The most distinctive residue at this site is a tryptophan near the target's C-terminus, at the edge of a mostly helical surface that mixes hydrophobic and basic side chains. The target is an envelope stress induced periplasmic protein from Legionellaceae, and the binder is a 75-residue minibinder.

Target sequence: MKKLIWLATFTLAFILGQPSFASCDKDQKHCSTHQRLDKLATELELTPEQKEKIKTYKEQARASMKENYAQLRALRGQISALIKSDKIDEAKLDDLVAQVNKIKGAMLKSRIMIQHELYSLLTDKQKAKYQQLKQQWEDKHKD

Starting binder: PPPSLEEIEDQVADLLDNSGGDLSPSTLAFLQEKFDDAMDNPPDDDDDDDFDEMIDLFFFLLFVMIFAIISSPDN

Structure prediction before any mutation:
């Protein structure tokens, strides 16, 4: 009887006292995306080693995306010039579109590979921690 | 006109703070739309601080999408 009451009280306290996933407290005026990412890292109990790997992934992604966007920006300029011309050279347009699609395809592949690396970085306990946080959220918003 | 990075971050922040972090299909669709908006309208080369903010948004949204994958039944 007392153990069952204790378990019910403990569960209710978890439901009522747990912060929402990756959201900021309502008193926080300027919750940046960086702060949300830090809050997520804290909620998942990421180790310093895992945080360092994420930092490395971010540095690598930064360099790769900067190069890809420089190329897309140059292609956008050529497409803009083509739009402003008296007659569109369709062979040139097809070539520019093919180059854009190749870069966007490489960016999609990189996104999926990064998601795989981040998924694989998490331990089974950390993945279960997310499911626990989601369940607490759903229980809090049941009416 | 396409939204700025700051506008995209504000829209994402408003959604998450108002929904309490709910990852419903409509919330995920909205977040995917804002991810695509950010990726299609990158900051200029000269604006390294804005680019770093876009990378933080990118990684945050990748983590959110991973948690949708964790929650999905295996099909």
């Amino acid at each position: 009887m007392k153990k069952l009451i204790w378990l019910a009280t403990f569960t209710l306290a978890f439901i009522l006292g747990q912060p929402s996933f990756a959201s900021c407290d309502k008193d926080q005026k300027h919750c940046s995306t960086h702060q949300r990412l830090d809050k997520l890292a804290t909620e998942l109990e990421l180790t310093p080693e895992q945080k360092e790997k994420i930092k490395t992934y971010k540095e690598q992604a930064r360099a790769s995306m900067k190069e890809n966007y420089a190329q897309l920006r140059a292609l956008r300029g050529q497409i803009s010039a083509l739009i402003k011309s008296d007659k569109i050279d369709e062979a040139k347009l097809d070539d520019l579109v093919a180059q854009v699609n190749k870069i966007k395809g490489a960016m999609l592949k990189s996104r999926i590979m990064i998601q795989h690396e981040l998924y694989s970085l998490l331990t089974d306990k950390q993945k279960a921690k997310y499911q626990q946080l989601k369940q607490q959220w759903e229980d809090k918003h049941k009416d | 006109p396409p939204p700025s990075l700051e506008e995209i971050e504000d829209q994402v922040a408003d959604l998450l703070d108002n929904s309490g972090g709910d990852l419903s299909p409509s919330t995920l669709a909205f977040l995917q739309e804002k991810f695509d908006d950010a990726m299609d309208n990158p900051p200029d080369d000269d604006d390294d601080d804005d680019f770093d903010e876009m990378i933080d948004l990118f990684f945050f949204l990748l983590f959110v999408m991973i948690f949708a994958i964790i929650s999905s039944p295996d099909n």

All structures and binding changes here are computed, not measured in the lab. Each variant is made from, and compared with, the best design so far, called the template. Mutations are always in the binder.

## p.Asp48Ile

The p.Asp48Ile variant is predicted to associate with the target far less readily than the template. Asp48, in helix 3, forms salt bridges with target Arg62 and Lys66. Isoleucine cannot pair with those charges, which may explain why no reliable complex emerges. The starting design remains the template.

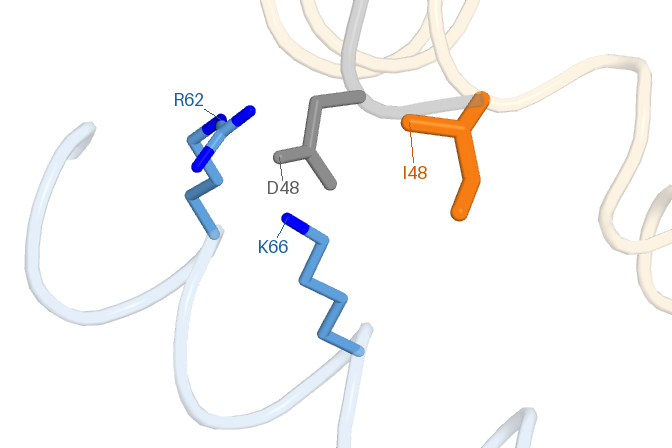
Close-up of p.Asp48Ile beside target Arg62 and Lys66, with the old side chain gray, the new one orange and target residues blue. Only one of the repeated predictions is pictured each time, with dashes for its possible hydrogen bonds; the description keeps to bonds found in a majority of the models.

## p.Leu16Trp

Introducing p.Leu16Trp is expected to raise binding. In helix 1, leucine rests against target Arg36. Tryptophan instead lies along the target's loop at Phe21, Ala22 and Ser23, hydrogen bonding to the backbone of the first two. A broad ring with a polar NH plausibly suits exposed backbone better than leucine does. This variant becomes the template.

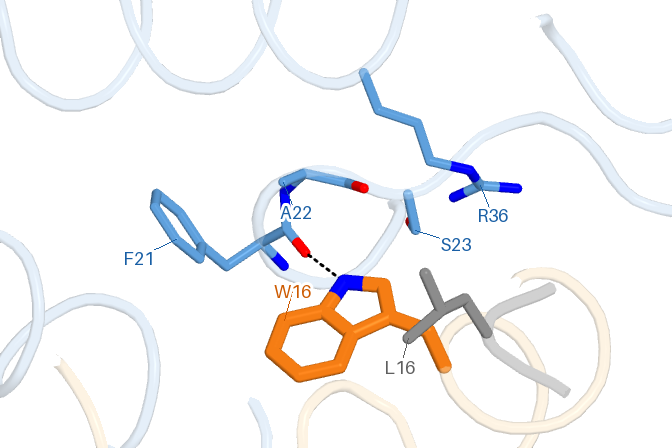
Close-up of p.Leu16Trp with target Phe21, Ala22, Ser23 and Arg36.

## p.Asp17Asn, p.Ile70Val and p.Ser71Val

The binder with p.Asp17Asn, p.Ile70Val and p.Ser71Val is predicted to bind less avidly than the template. Asp17, in helix 1, touches target Ser23, hydrogen bonds to the Cys24 backbone and forms a salt bridge with Arg36. Neutral asparagine only grazes Arg36. In helix 3, Val70 still meets target Tyr119 and Lys127, while Val71 sits more closely against Tyr130, Gln131 and Lys134. The lost charge is a likely culprit, but it is not isolated here.

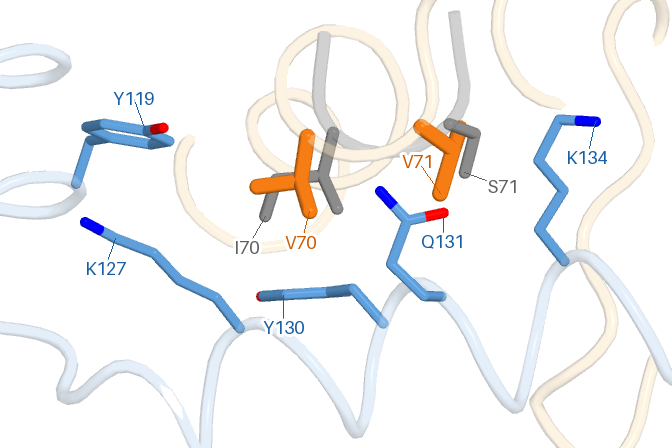
Close-up of p.Ile70Val and p.Ser71Val with target Tyr119, Lys127, Tyr130, Gln131 and Lys134.

## p.Asp17Leu

Against the target, the p.Asp17Leu variant performs far worse than the template in the prediction. Leucine gives up the links to target Cys24 and Arg36, touching Ala22 and Trp137 instead. Binder Trp16 also loses its hydrogen bonds to the target backbone, which suggests that the aspartate helps hold its neighbor in place.

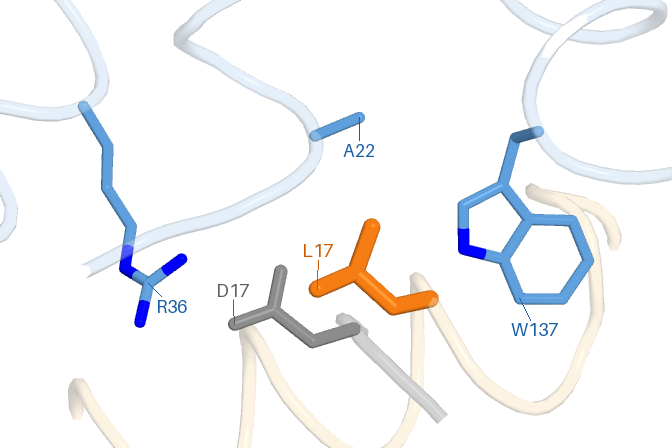
Close-up of p.Asp17Leu with target Ala22, Arg36 and Trp137, the old binder laid onto the new pose.

## p.Leu23Asn

The p.Leu23Asn variant is no different from the template in predicted binding. This loop leucine has no persistent target contact, and asparagine only brushes target Tyr130 and Lys134, so little seems to be at stake. The template keeps leucine.

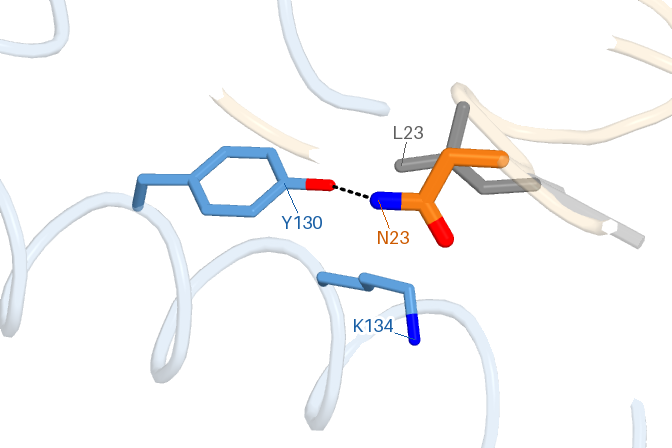
Close-up of p.Leu23Asn with target Tyr130 and Lys134.

## p.Asp14Ser, p.Asp17Gln and p.Met39Trp

The variant combining p.Asp14Ser, p.Asp17Gln and p.Met39Trp is modelled as associating less readily than the template. Position 14 stays clear of the target, and Gln17 keeps none of the aspartate's contacts. In helix 2, Met39 leans on target Tyr69, whereas tryptophan reaches Met65, Met107 and Arg111. The binder also shifts, and its Asp48 loses the salt bridge to target Arg62. The added bulk, the lost acid at 17 or both could be responsible.

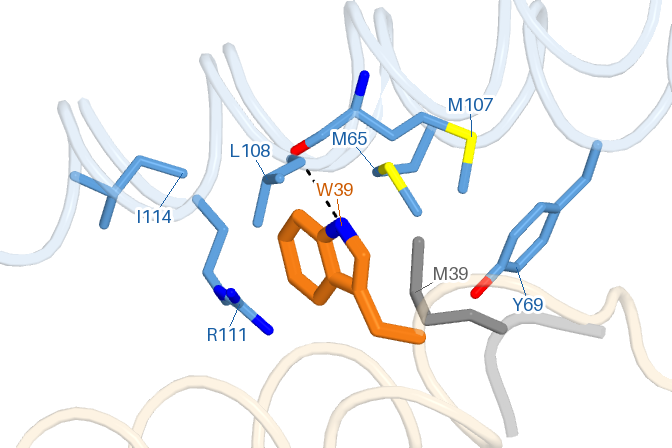
Close-up of p.Met39Trp with target Met65, Tyr69, Met107 and Arg111.

## p.Gly20Met

Introducing p.Gly20Met should leave predicted binding intact. The loop glycine only skims target Ser20 and Trp137. Methionine settles against Leu133, Lys134 and Trp137, and its backbone hydrogen bonds to Tyr130, while binder Asp17 loses touch with target Ser23. The extra contact brings no evident gain, and glycine stays.

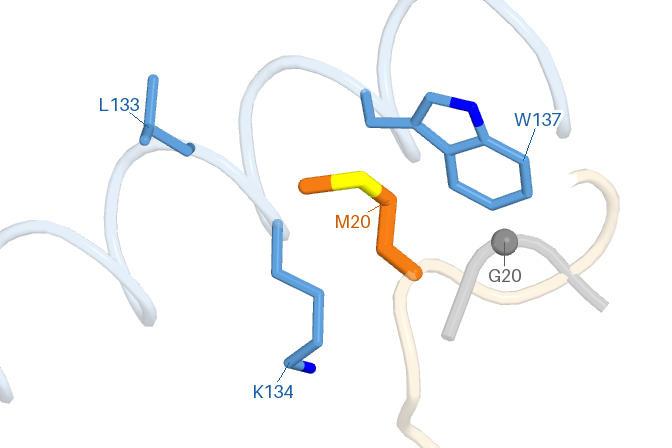
Close-up of p.Gly20Met with target Leu133, Lys134 and Trp137, the old binder laid onto the new pose.

## p.Asp17Glu

The binder with p.Asp17Glu is expected to bind about as avidly as the template. Glutamate preserves the salt bridge to target Arg36 and the hydrogen bond to the Cys24 backbone, and adds one to Ser23. Set beside the neutral replacements, this suggests that the negative charge matters more than side-chain length. The template retains aspartate.

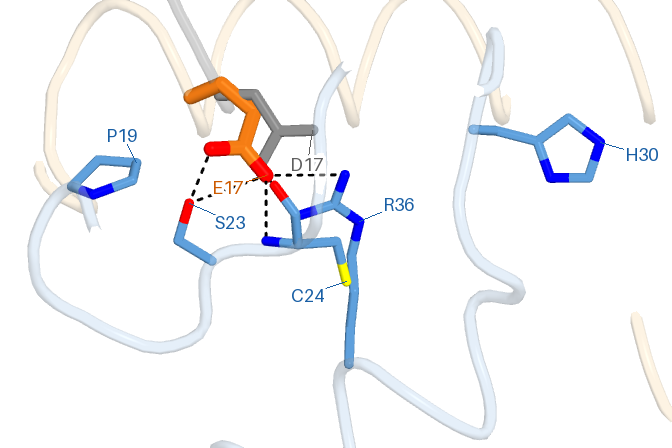
Close-up of p.Asp17Glu with target Ser23, Cys24 and Arg36.

## p.Glu9His

The p.Glu9His variant performs on par with the template in the model. Glu9, in helix 1, hydrogen bonds to target Thr33. Histidine does too, while also bonding to the Cys31 backbone and resting against Ser32 and Thr33. Either polar side chain apparently serves, and glutamate stays.

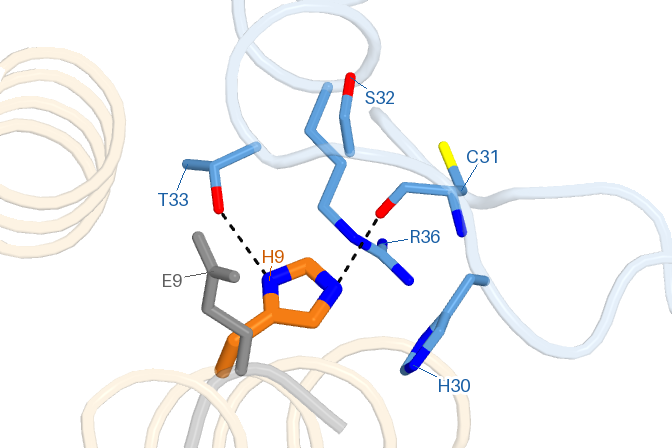
Close-up of p.Glu9His with target Cys31, Ser32 and Thr33.

## p.Ile66Pro

The p.Ile66Pro variant is predicted to be a far weaker binder than the template. Ile66 sits in helix 3 against target Gln115, Leu118 and Tyr119. With proline, the complex cannot be placed with confidence. Proline lacks the backbone NH that a helix needs, so it probably distorts the binder's main contact helix.

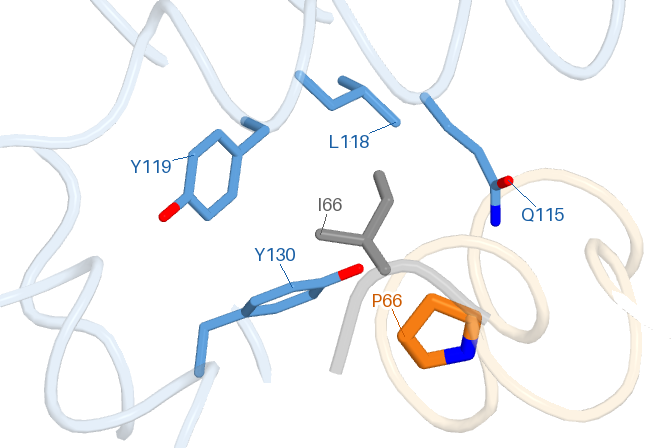
Close-up of p.Ile66Pro with target Gln115, Leu118 and Tyr119.

## p.Leu62Trp

The p.Leu62Trp variant is computed to associate less readily than the template. Leu62, in helix 3, nestles among target Arg111, Ile114, Gln115 and Leu118. Tryptophan gains Met65 but loses Leu118, and binder Phe58 comes away from target Arg111. The ring may be too large for this space.

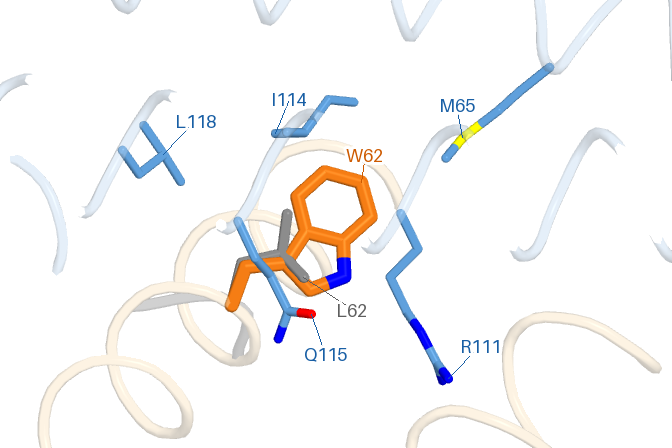
Close-up of p.Leu62Trp with target Met65, Arg111, Ile114, Gln115 and Leu118.

## p.Asn18Tyr, p.Ile55Trp and p.Ser71Trp

Introducing p.Asn18Tyr, p.Ile55Trp and p.Ser71Trp is predicted to lower binding. In helix 1, Asn18 hydrogen bonds to target Lys26, while tyrosine finds no lasting partner. In helix 3, Trp55 keeps isoleucine's contacts with target Lys58, Arg62 and Met65, adding Ala61 and a bond to the Lys58 backbone. Trp71 lies against target Gln131 and Lys134, which serine hardly reaches. Binder Trp16 also loses its hydrogen bond to target Phe21. No single mutation can be blamed.

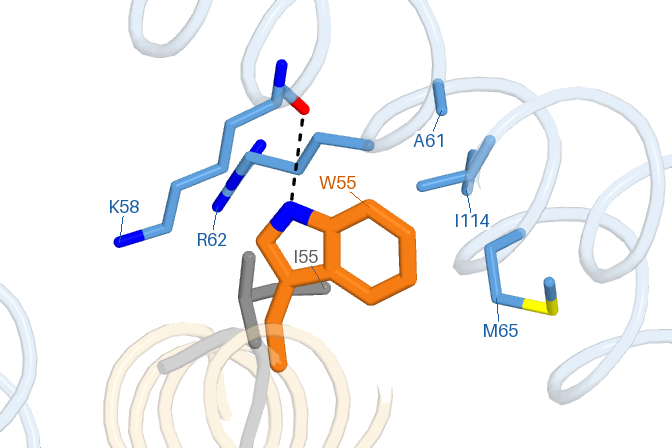
Close-up of p.Ile55Trp with target Lys58, Ala61, Arg62 and Met65.

## p.Gly21Asn

The binder with p.Gly21Asn is expected to bind about as avidly as the template. This loop glycine makes only glancing contact with target Tyr130. Asparagine hydrogen bonds to target Ser23 and the Phe21 backbone, and through its own backbone to Tyr130. Such bonds may merely replace bonds to water. The mutation is not carried forward.

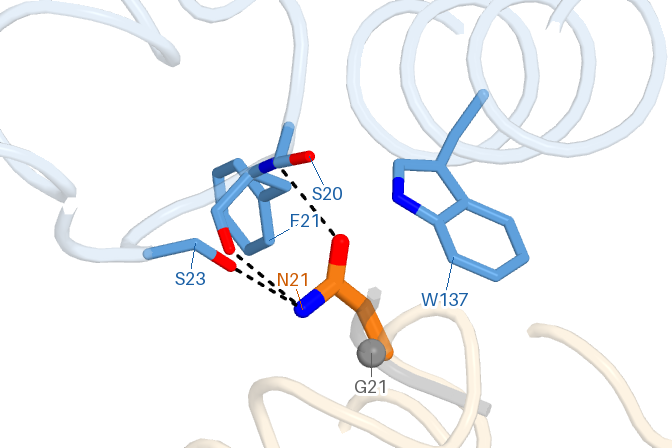
Close-up of p.Gly21Asn with target Ser20, Phe21, Ser23 and Trp137.

## p.Ile66Val

Against the target, the p.Ile66Val variant performs better than the template in the prediction. Valine keeps target Gln115 and Tyr119 but lets go of Leu118. Elsewhere, binder Met65 now meets target Gln115 and binder Phe35 meets target Met65, though some other contacts lapse. A smaller side chain may let helix 3 seat more comfortably, but the contacts alone do not establish that. This variant becomes the template.

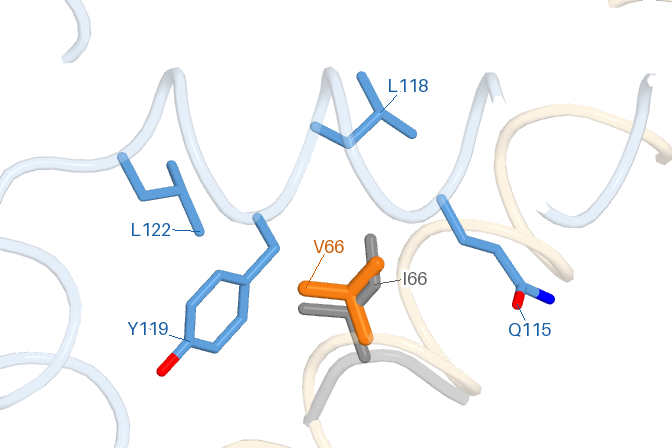
Close-up of p.Ile66Val with target Gln115, Leu118 and Tyr119.

## p.Asp40Glu, p.Asp45Gly and p.Phe51His

The variant with p.Asp40Glu, p.Asp45Gly and p.Phe51His is a stronger predicted binder than the template. In helix 2, Asp40 scarcely reaches target Arg76, whereas the longer glutamate forms a salt bridge with it and touches Tyr69 and Leu72. Loop position 45 has no stable contact before or after. In helix 3, Phe51 lies against target Arg62, Met65 and Lys66, while His51 keeps Lys66 and makes a backbone hydrogen bond with Arg62. The new salt bridge is an attractive explanation, but the credit cannot be divided. All three mutations enter the template.

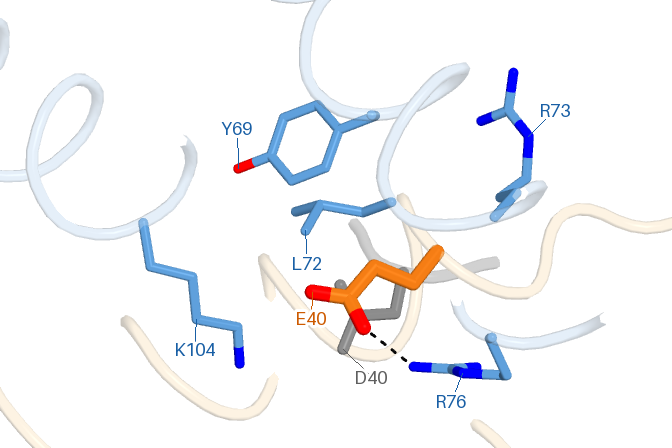
Close-up of p.Asp40Glu with target Tyr69, Leu72 and Arg76.

## p.Val66Leu

The p.Val66Leu variant is predicted to associate less readily than the template. Leucine keeps target Tyr119 but trades Gln115 for Leu118, and binder Phe63 loses target Ile54. Since valine also outdoes isoleucine, this spot seems to prefer a compact side chain, provided it leaves the helix intact. Valine stays.

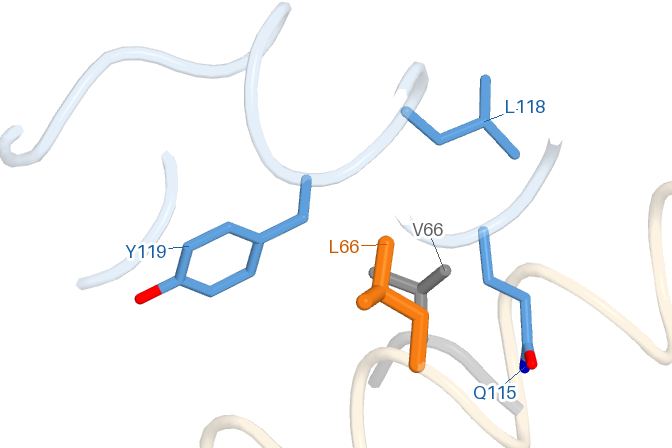
Close-up of p.Val66Leu with target Gln115, Leu118 and Tyr119.

## p.Asp17Lys, p.Gln32Arg and p.Asp56Ser

Introducing p.Asp17Lys, p.Gln32Arg and p.Asp56Ser is expected to lower binding sharply, and no dependable complex is obtained. Lysine replaces the acid paired with target Arg36. Arginine replaces a helix 2 glutamine that rests on target Arg111. Serine replaces a helix 3 aspartate that hydrogen bonds to target His34 and forms a salt bridge with Lys58. Each mutation makes the binder less negative beside a basic residue, so all three may contribute.

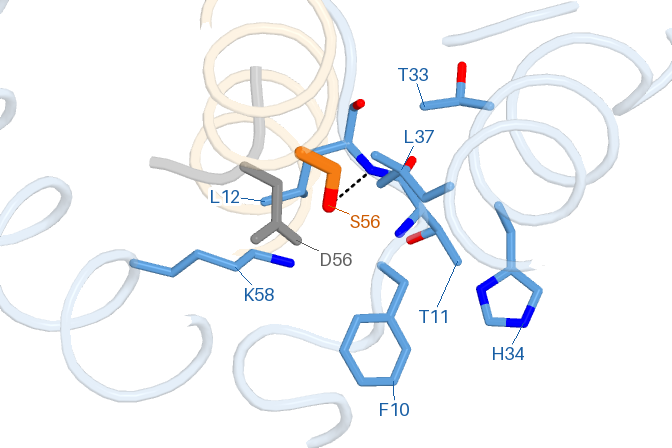
Close-up of p.Asp56Ser with target Thr33, His34, Leu37 and Lys58.

## What this target wants

The best design carries p.Leu16Trp, p.Asp40Glu, p.Asp45Gly, p.Phe51His and p.Ile66Val. Its interface is modelled with confidence, and its predicted binding is far better than the starting design's.

Final binder: PPPSLEEIEDQVADLWDNSGGDLSPSTLAFLQEKFDDAMENPPDGDDDDDHDEMIDLFFFLLFVMVFAIISSPDN

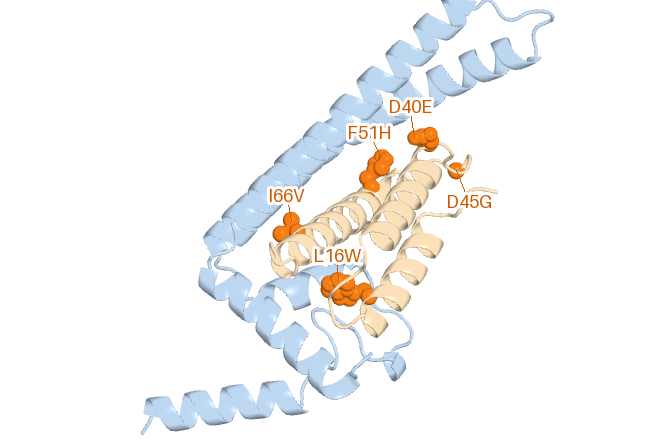
The whole final complex, with the target pale blue, the binder pale orange and side chains that differ from the start as orange spheres.

The predictions favor an unbroken, hydrophobic helix 3. Binder Phe58, Phe59, Phe60, Phe63, Phe67 and Ile70 cover a surface that includes target Leu37, Leu40, Ile114, Leu118, Tyr119 and Tyr130, although the phenylalanines are never mutated here. Among them, leucine is preferred to tryptophan at binder position 62, and valine is the best residue tried at 66.

Around that core, the predictions favor tryptophan at binder position 16 against the target's loop, and aspartate or glutamate at 17 for target Arg36. Binder Glu40, Asp52 and Asp56 pair with target Arg76, Arg62 and Lys58, though none is tested alone. Asp48 also looks worth keeping, even without a steady contact in the final model.

The predictions argue against stripping acids that face the target's basic residues, putting proline in helix 3, or adding bulk at 62 and 66. The extra contacts tried at binder positions 9, 20, 21 and 23 bring no predicted gain.